How does a protein take hold of a surface that offers so little to hold? This site combined an alanine-rich helix, the edge of a beta strand and a few charged loop residues. Alanine gives a partner only a methyl group to lean on, and a strand edge offers backbone hydrogen bonds that demand precise alignment. The target was a TIGR01244 family phosphatase from Burkholderiales, and the binder was a nanobody.

The target sequence: MTDSLRCERIDDDLAITGQLVPQALAAVAAAGFRAVINNRPDHEGGAAQPTSDEIEQAARAAGLDYRWVPVPPSGHTLQQAQAMARAVAELPKPVLAFCRTGRRSAALHRLGQDRS

The starting nanobody: QVQLVESGGGLVQAGASLRLSCAASGSLLSLPGHVMGWYRQAPGKQRELVAAINEGRGTINYADSVKGRFTISRDRAKNMVYLQMNSLKPEDTAVYYCNFGVMGRGVLTTSWGQGTQVTVSS

Predicted starting complex, target first:
Amino acid sequence: MTDSLRCERIDDDLAITGQLVPQALAAVAAAGFRAVINNRPDHEGGAAQPTSDEIEQAARAAGLDYRWVPVPPSGHTLQQAQAMARAVAELPKPVLAFCRTGRRSAALHRLGQDRS
Amino acid sequence: QVQLVESGGGLVQAGASLRLSCAASGSLLSLPGHVMGWYRQAPGKQRELVAAINEGRGTINYADSVKGRFTISRDRAKNMVYLQMNSLKPEDTAVYYCNFGVMGRGVLTTSWGQGTQVTVSS
């Protein structure tokens, strides 16, 4: 059985992707990622969106560290950018970050790097 | 693509040992940075990590629940991955899956074997 997941490498330590489902976390770990960052607020996509708790449980079962740094689609704050930078610095690498499409995760990472 | 075939499962008493084997084949095995390992799944539960070897980083990772009891190893010449399971507990009862994973050119690819049943009776 073979599964594929589209993701984009941002740098040596971080890749981004769109919304993960709990069943995908084993595949994330199997590909060599060590941690997942969730940048999506709960309930943004309604009942069909897995909650942060559901993703965390699946991530930990797969042997992945997990951090939730939610950022709404309307924009982000400096504190959210700082929280993202801390998460990337603290978590074991490589890290896979996600939101609905991955764009917020990429933008937040760039902003955090600029303030280091 | 990678094909994975597990063997070595069975029914044993608590405290016993088993050795699982995984025969791997396929062109993706030549890619640097791939990961091979073992996951397990009990009925009604999520598939969980048991042990993995990350070829690119040169690291081995174990689930906390198996540390000190299980050992993963690999014979690259034979394309075999092994899981030595000592001091087995009823909680270790599950289907054990060999897996392969790699990230290349923006695509994360994973492969799983069909699984081998391990049952540990008290």

I number both chains sequentially, without any antibody numbering scheme. All the structures and effects here came from computational prediction, not measurement, and real binding may differ.

In the starting model, the binder's CDR3 ran alongside the target's N-terminal strand. Binder residues Gly106, Leu108, Thr110 and Trp112 made backbone hydrogen bonds to target residues Cys7, Leu5, Asp3 and Met1, respectively. The binder's Met103 and Leu108 both reached the target's Phe33, while its framework leaned on several target alanines. Each step was built on, and compared with, the best design so far, which I call the baseline.

Following Met103Phe/Leu108Ile, both in CDR3, the binder was predicted to bind much more tightly. Phe103 kept methionine's contacts with the target's Cys7, Arg9 and Phe33 and added Ala15. Ile108 kept leucine's backbone bond and packing and also reached the target's Val28. An aromatic ring and a strand-favoring, beta-branched residue plausibly suited this hydrophobic patch, though I could not divide the credit. This pair became the baseline.

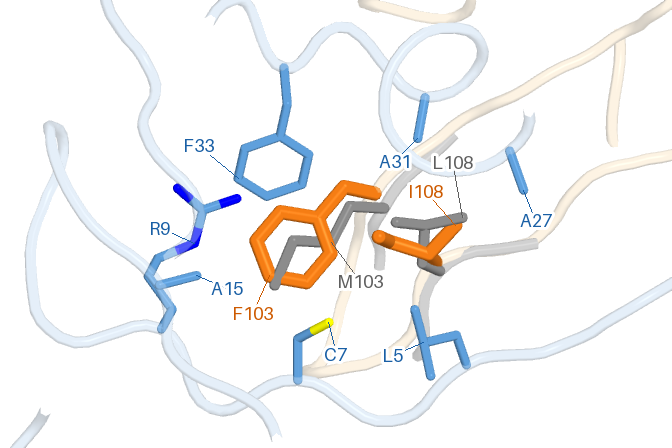
Met103Phe/Leu108Ile near target Leu5, Cys7, Arg9, Ala15 and Phe33, with old side chains gray, new ones orange and target residues blue. Throughout, dashed lines are the polar contacts of just the one model drawn; the text follows the consensus of the predictions, so the two can differ.

On a quick pass, Val102Gly seemed to hurt predicted binding badly. The binder's Val102 had only grazed the target's Ala30 and Ala31, yet the variant had no reliable docked structure. So light a contact did not explain the loss; perhaps glycine left this version of CDR3 too flexible.

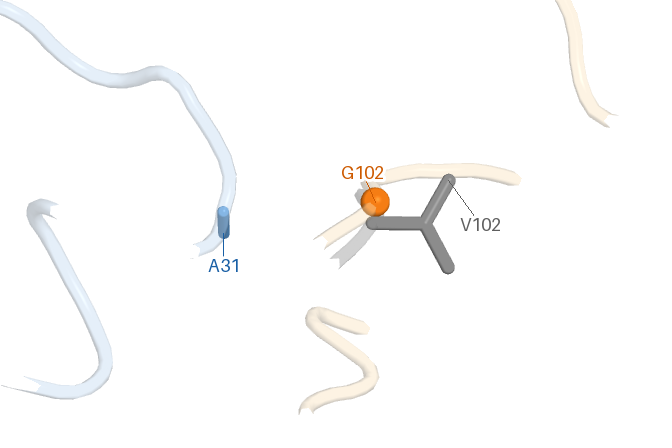
Val102Gly beside target Ala31.

Grafting Gly101Asn onto the baseline sharply loosened its predicted grip. This CDR3 glycine had sat just at the edge of the target's Ala30 and Ala31, and with asparagine no convincing complex emerged. I suspected there was little room for a side chain there.

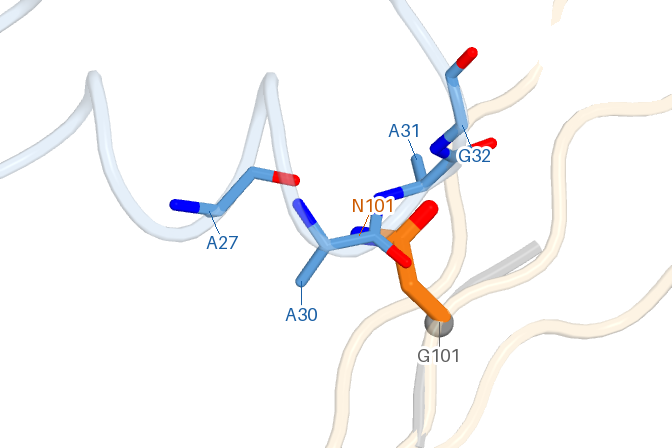
Gly101Asn, laid onto the earlier design's pose, near target Ala27, Ala30, Ala31 and Gly32.

The Gly106Arg variant showed better predicted binding. Arginine kept the backbone bond to the target's Cys7 and made no evident side-chain contact. The gains lay elsewhere: the binder's Arg105 formed a backbone bond with the target's Arg9, and Asn99 settled against target Ala30. The binder's Phe103 traded target Cys7 and Ala15 for Pro94. Replacing a flexible glycine may have steadied the strand and extended its pairing. Arg106 joined the baseline.

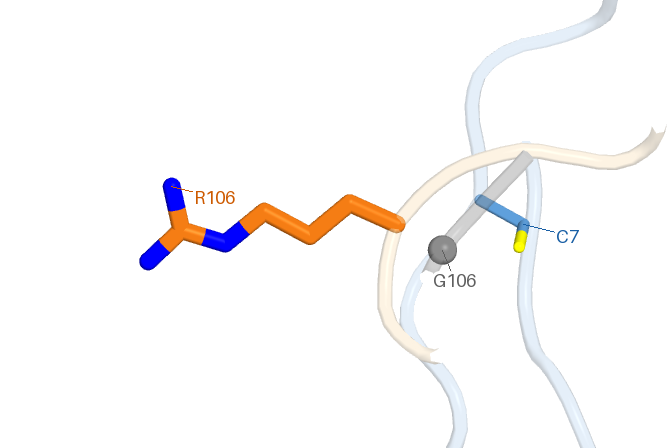
Gly106Arg beside target Cys7.

With Arg105Lys/Ile108Leu, the binder was expected to bind less tightly. Both CDR3 positions kept their backbone bonds, but Leu108 touched the target's Val28 and Ala31 in place of Leu96, and the new packing of binder Asn99 and Phe103 was undone. Even conservative exchanges apparently changed how the loop sat, though either could have been responsible.

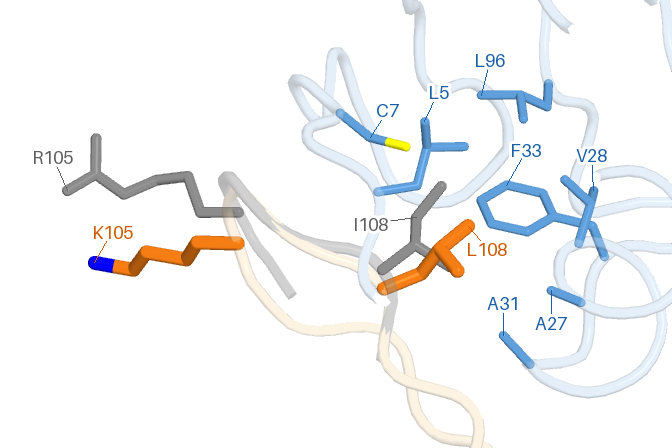
Arg105Lys/Ile108Leu, with target Leu5, Cys7, Val28, Ala31, Phe33 and Leu96.

A first look at Phe103Gly/Thr109Ile suggested a large loss of predicted binding. No trustworthy pose remained. The binder's Phe103 had covered the target's Arg9, Phe33 and Pro94, whereas Thr109 had only skimmed the N-terminal strand and Ala31. Deleting the ring was the likelier cause, but it was not tested alone.

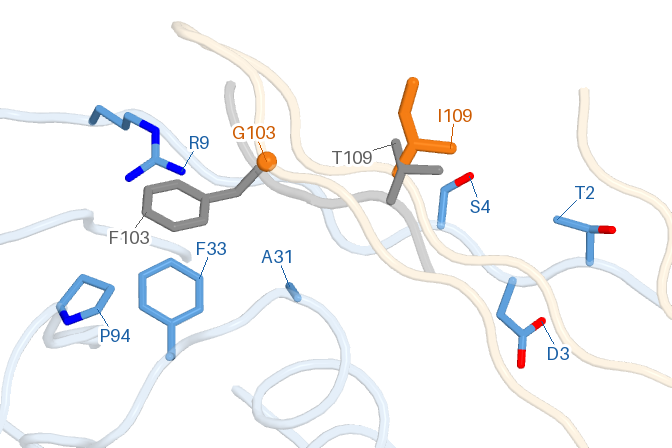
Phe103Gly/Thr109Ile near target Thr2, Asp3, Ser4, Arg9, Phe33 and Pro94.

Adding Val35Ile/Arg106Lys to the baseline greatly weakened its modelled hold. In CDR1, Val35 had rested on the target's Ala31 and Gly32, which the larger isoleucine merely brushed. Lys106 kept the backbone bond to target Cys7, but the binder's Asn99 and Phe103 let go of target Ala30 and Pro94. The extra methyl may have fitted poorly against the helix end, or lysine may have been a poor substitute for arginine.

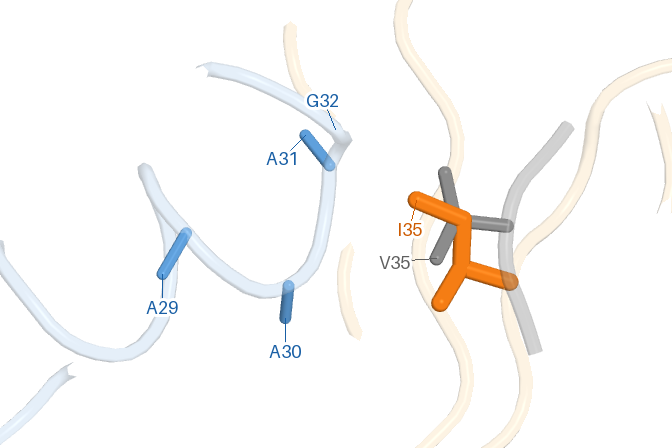
Val35Ile beside target Ala29, Ala30, Ala31 and Gly32.

The Thr110Val variant showed much poorer predicted binding. The binder's Thr110 had paired with the target's Asp3 and also hydrogen-bonded to the backbone of Ala27. Valine has a similar shape but no hydroxyl, and the pose shifted. Binder positions 110, 108 and 106 now paired with target Leu5, Cys7 and Arg9, so the strand had slipped by two residues. A new salt bridge from binder Arg106 to target Glu8 did not compensate. In this background, the hydroxyl seemed to help fix the register.

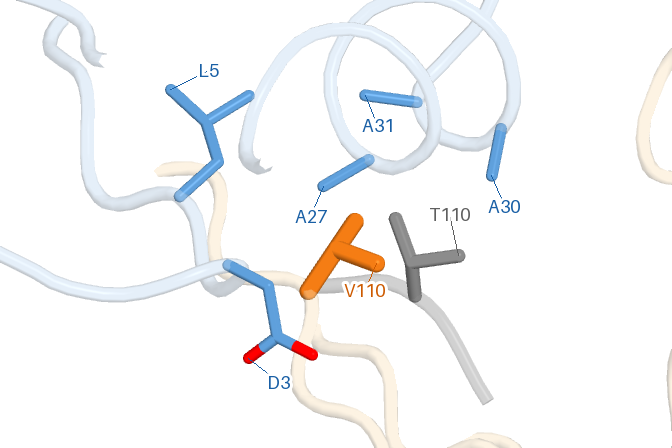
Thr110Val near target Asp3, Leu5, Ala27, Ala30 and Ala31.

After Asn99Met/Thr110Arg, the binder was predicted to bind far more weakly. Both original CDR3 side chains had hydrogen-bonded to the backbone of the target helix, Asn99 at Ala30 and Thr110 at Ala27. Their long replacements gave no dependable complex, perhaps because they crowded a surface that had accommodated short residues.

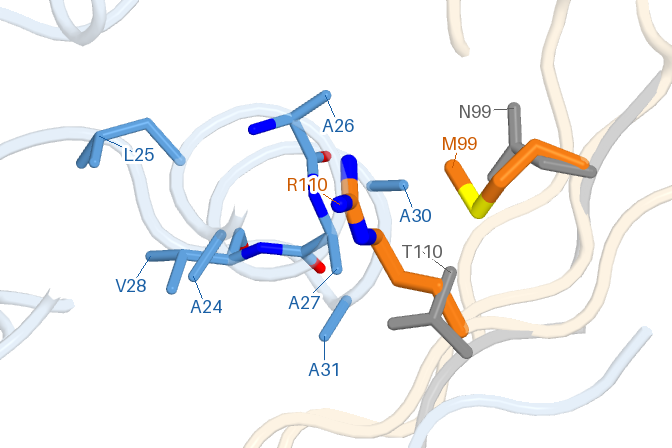
Asn99Met/Thr110Arg, laid onto the earlier design's pose, near target Ala26, Ala27, Ala30 and Ala31.

At a glance, Asn61Leu looked very damaging to predicted binding. This CDR2 asparagine had hardly touched the target's Arg34. Leucine found hydrophobic contact with target Ala62, while the binder's Trp112 lost a hydrogen bond to target Asp3. These small changes did not readily account for so large a drop.

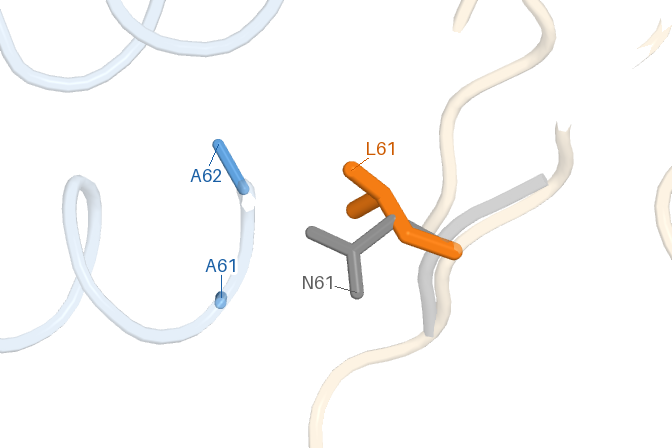
Asn61Leu, with the old binder laid onto the new pose, near target Ala61 and Ala62.

Putting Gly104Tyr/Ile108Phe into the baseline severely loosened its computed grip. The binder's Gly104 had lain lightly by the target's Cys7 and Arg9, and Ile108 had nestled among Leu5, Cys7, Phe33 and Leu96. With aromatics at both places, the binder could not be placed with confidence. Tyrosine might have disturbed the loop's turn, or phenylalanine overfilled the hollow.

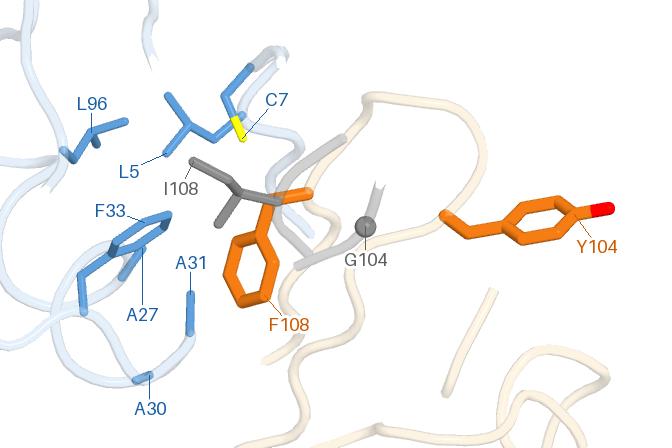
Gly104Tyr/Ile108Phe, with target Leu5, Cys7, Ala31, Phe33 and Leu96.

The Gly101Ala variant showed far poorer predicted binding. A single methyl beside the target's Ala30 and Ala31 was enough to leave the pose uncertain. Since asparagine had done the same, I inferred that binder position 101 needed glycine's small size or its backbone freedom.

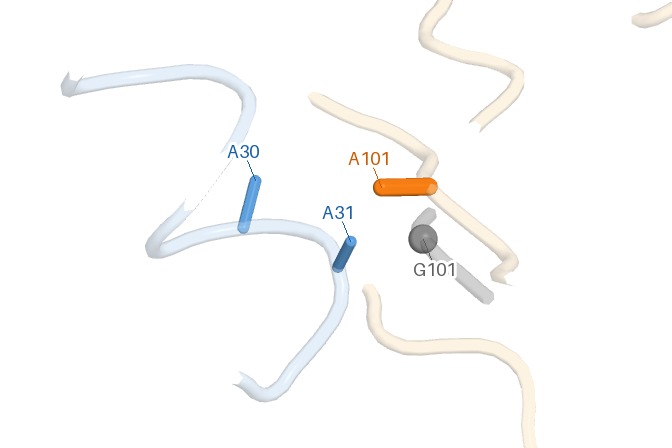
Gly101Ala beside target Ala30 and Ala31.

Following Asn99Asp, the binder was expected to bind much less tightly. The binder's Asn99 had hydrogen-bonded to the backbone of target Ala30, and aspartate gave no credible complex. Asparagine's amide can donate to a carbonyl; a carboxylate cannot, and it would bring negative charge to the helix's already electron-rich end. Methionine, tried earlier in a pair, also lacked that donor.

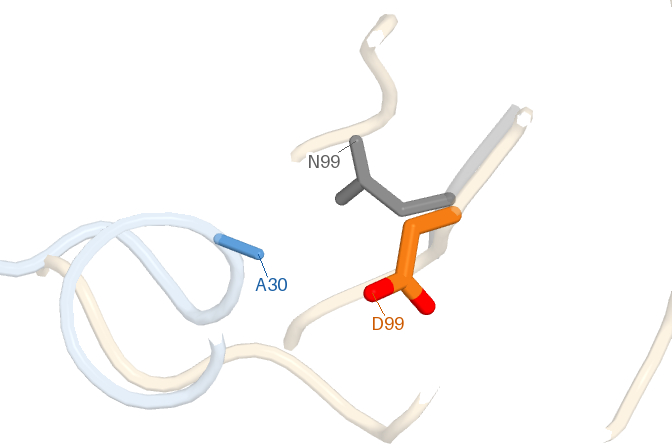
Asn99Asp, laid onto the earlier design's pose, beside target Ala30.

A quick check of Phe100Met pointed to weaker predicted binding. The CDR3 phenylalanine had scarcely reached the target's Ala30, and methionine made no lasting contact. Next door, the binder's Asn99 lost its packing on that alanine, suggesting that the ring supported the loop from within.

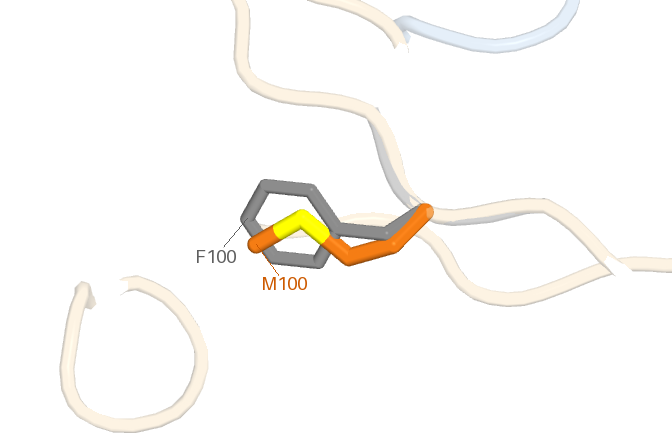
Phe100Met, with no target residue close enough to be drawn.

Grafting Val102Gly/Thr110Val onto the baseline improved its predicted grip. The binder's Gly102 now made a backbone hydrogen bond with the target's Ala31, which valine had only brushed. Val110 gave up the bond to target Ala27 but packed on Ala30 and Ala31, and this time stayed paired with Asp3. The binder's Phe103 regained target Ala15 and hydrogen-bonded through its backbone to Arg9, although some framework contacts were lost.

Each mutation had done badly alone, Val102Gly before Arg106 was present. Perhaps glycine let the loop approach the helix, and the new bond held the register that threonine had held before. Both mutations entered the baseline.

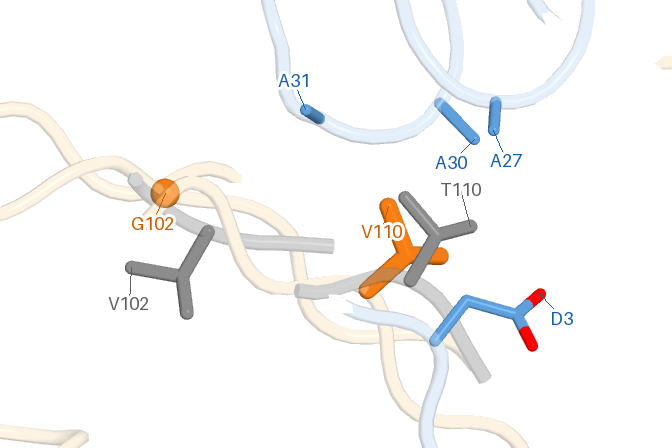
Val102Gly/Thr110Val near target Asp3, Ala27, Ala30 and Ala31.

The Gly102Ala/Arg105Val variant showed much poorer predicted binding. The binder's Val105 kept the backbone bond to target Arg9, but Ala102 lost the one to target Ala31. New contacts from framework Tyr39 to the target helix did not make up the difference. The methyl may have blocked the close approach, although losing arginine could also have mattered.

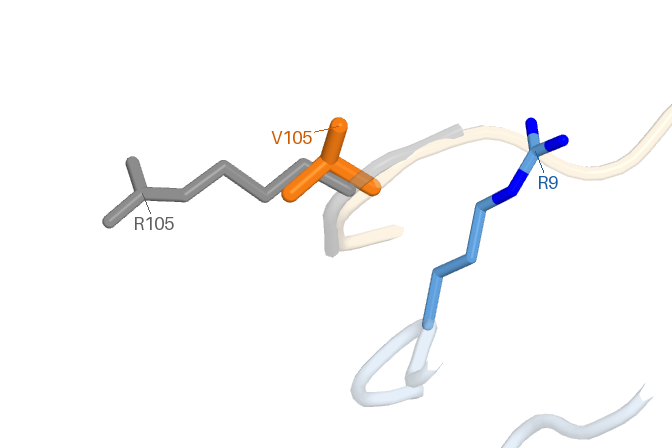
The Arg105Val mutation beside target Arg9.

With Arg57Trp/Ile108Met, the binder was predicted to bind far less tightly. In CDR2, Arg57 had made a salt bridge to the target's Asp13 and a hydrogen bond to the backbone of Asp12. Tryptophan kept only the packing on target Lys93 and Pro94. Met108 touched more of the hydrophobic patch, adding target Val28 and Ala31, while binder Asn99 lost its bond to Ala30. Extra packing apparently could not replace these polar anchors.

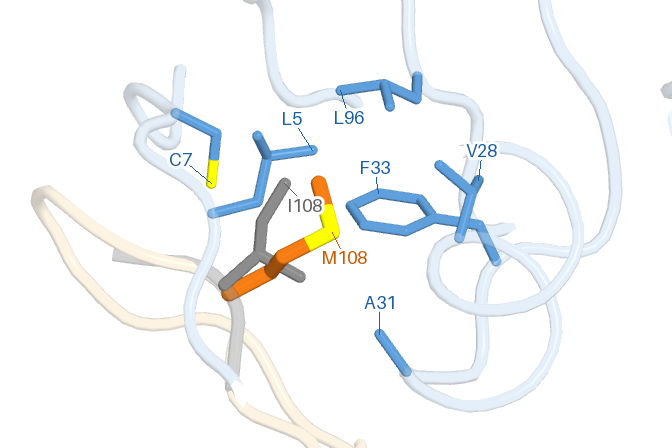
The Ile108Met mutation among target Leu5, Cys7, Val28, Ala31, Phe33 and Leu96.

On first inspection, Phe100Asn seemed to reduce predicted binding. Like methionine, asparagine made no persistent target contact. The binder's Asn99, Gly102 and Phe103 lost their hydrogen bonds to target Ala30, Ala31 and Arg9, despite some added packing elsewhere on the helix. Again, the ring appeared to organize its neighbors.

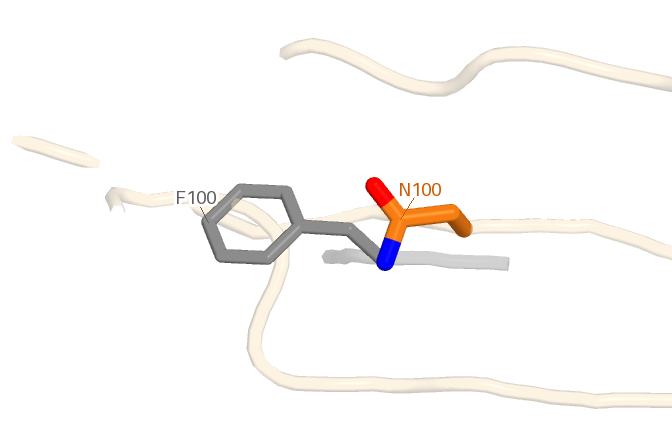
Phe100Asn, with no target residue near enough to be shown.

The best design therefore carried Val102Gly/Met103Phe/Gly106Arg/Leu108Ile/Thr110Val. It was predicted to bind far better than the start, with a confidently modelled interface.

Its sequence: QVQLVESGGGLVQAGASLRLSCAASGSLLSLPGHVMGWYRQAPGKQRELVAAINEGRGTINYADSVKGRFTISRDRAKNMVYLQMNSLKPEDTAVYYCNFGGFGRRVITVSWGQGTQVTVSS

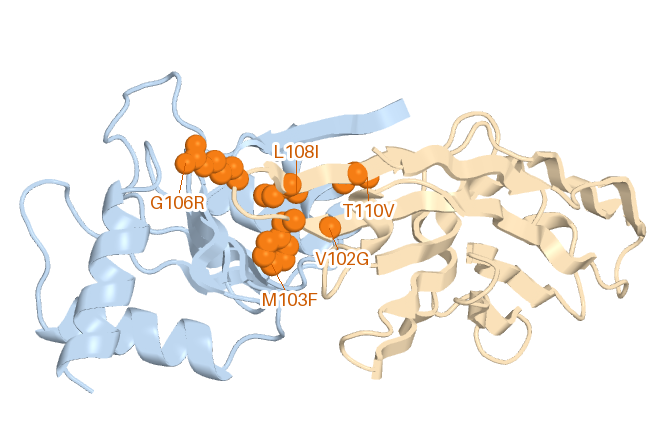
The whole final complex, with the target pale blue, the binder pale orange and side chains that differ from the start as orange spheres.

So what did this target want? The predictions favored a CDR3 paired in register with the target's first strand, binder Arg105, Arg106, Ile108, Val110 and Trp112 meeting target Arg9, Cys7, Leu5, Asp3 and Met1 through the backbone. They favored an aromatic at binder position 103 and a branched aliphatic at 108, sharing the patch around target Phe33. Against the alanine helix, they favored compact binder residues: Val35, an amide donor at 99, glycine at 101, and Gly102 together with Val110. The binder's Arg57 supplied a positive charge for target Asp13, and Phe100 seemed to brace the loop.

The things to avoid, by these predictions, were bulk against the helix, an acid at binder position 99, leucine at 61, loss of the ring at 100 or 103, and changes that let the strand slip. Mutations at binder positions 102 and 110 were best judged together, since their separate results did not foretell the pair.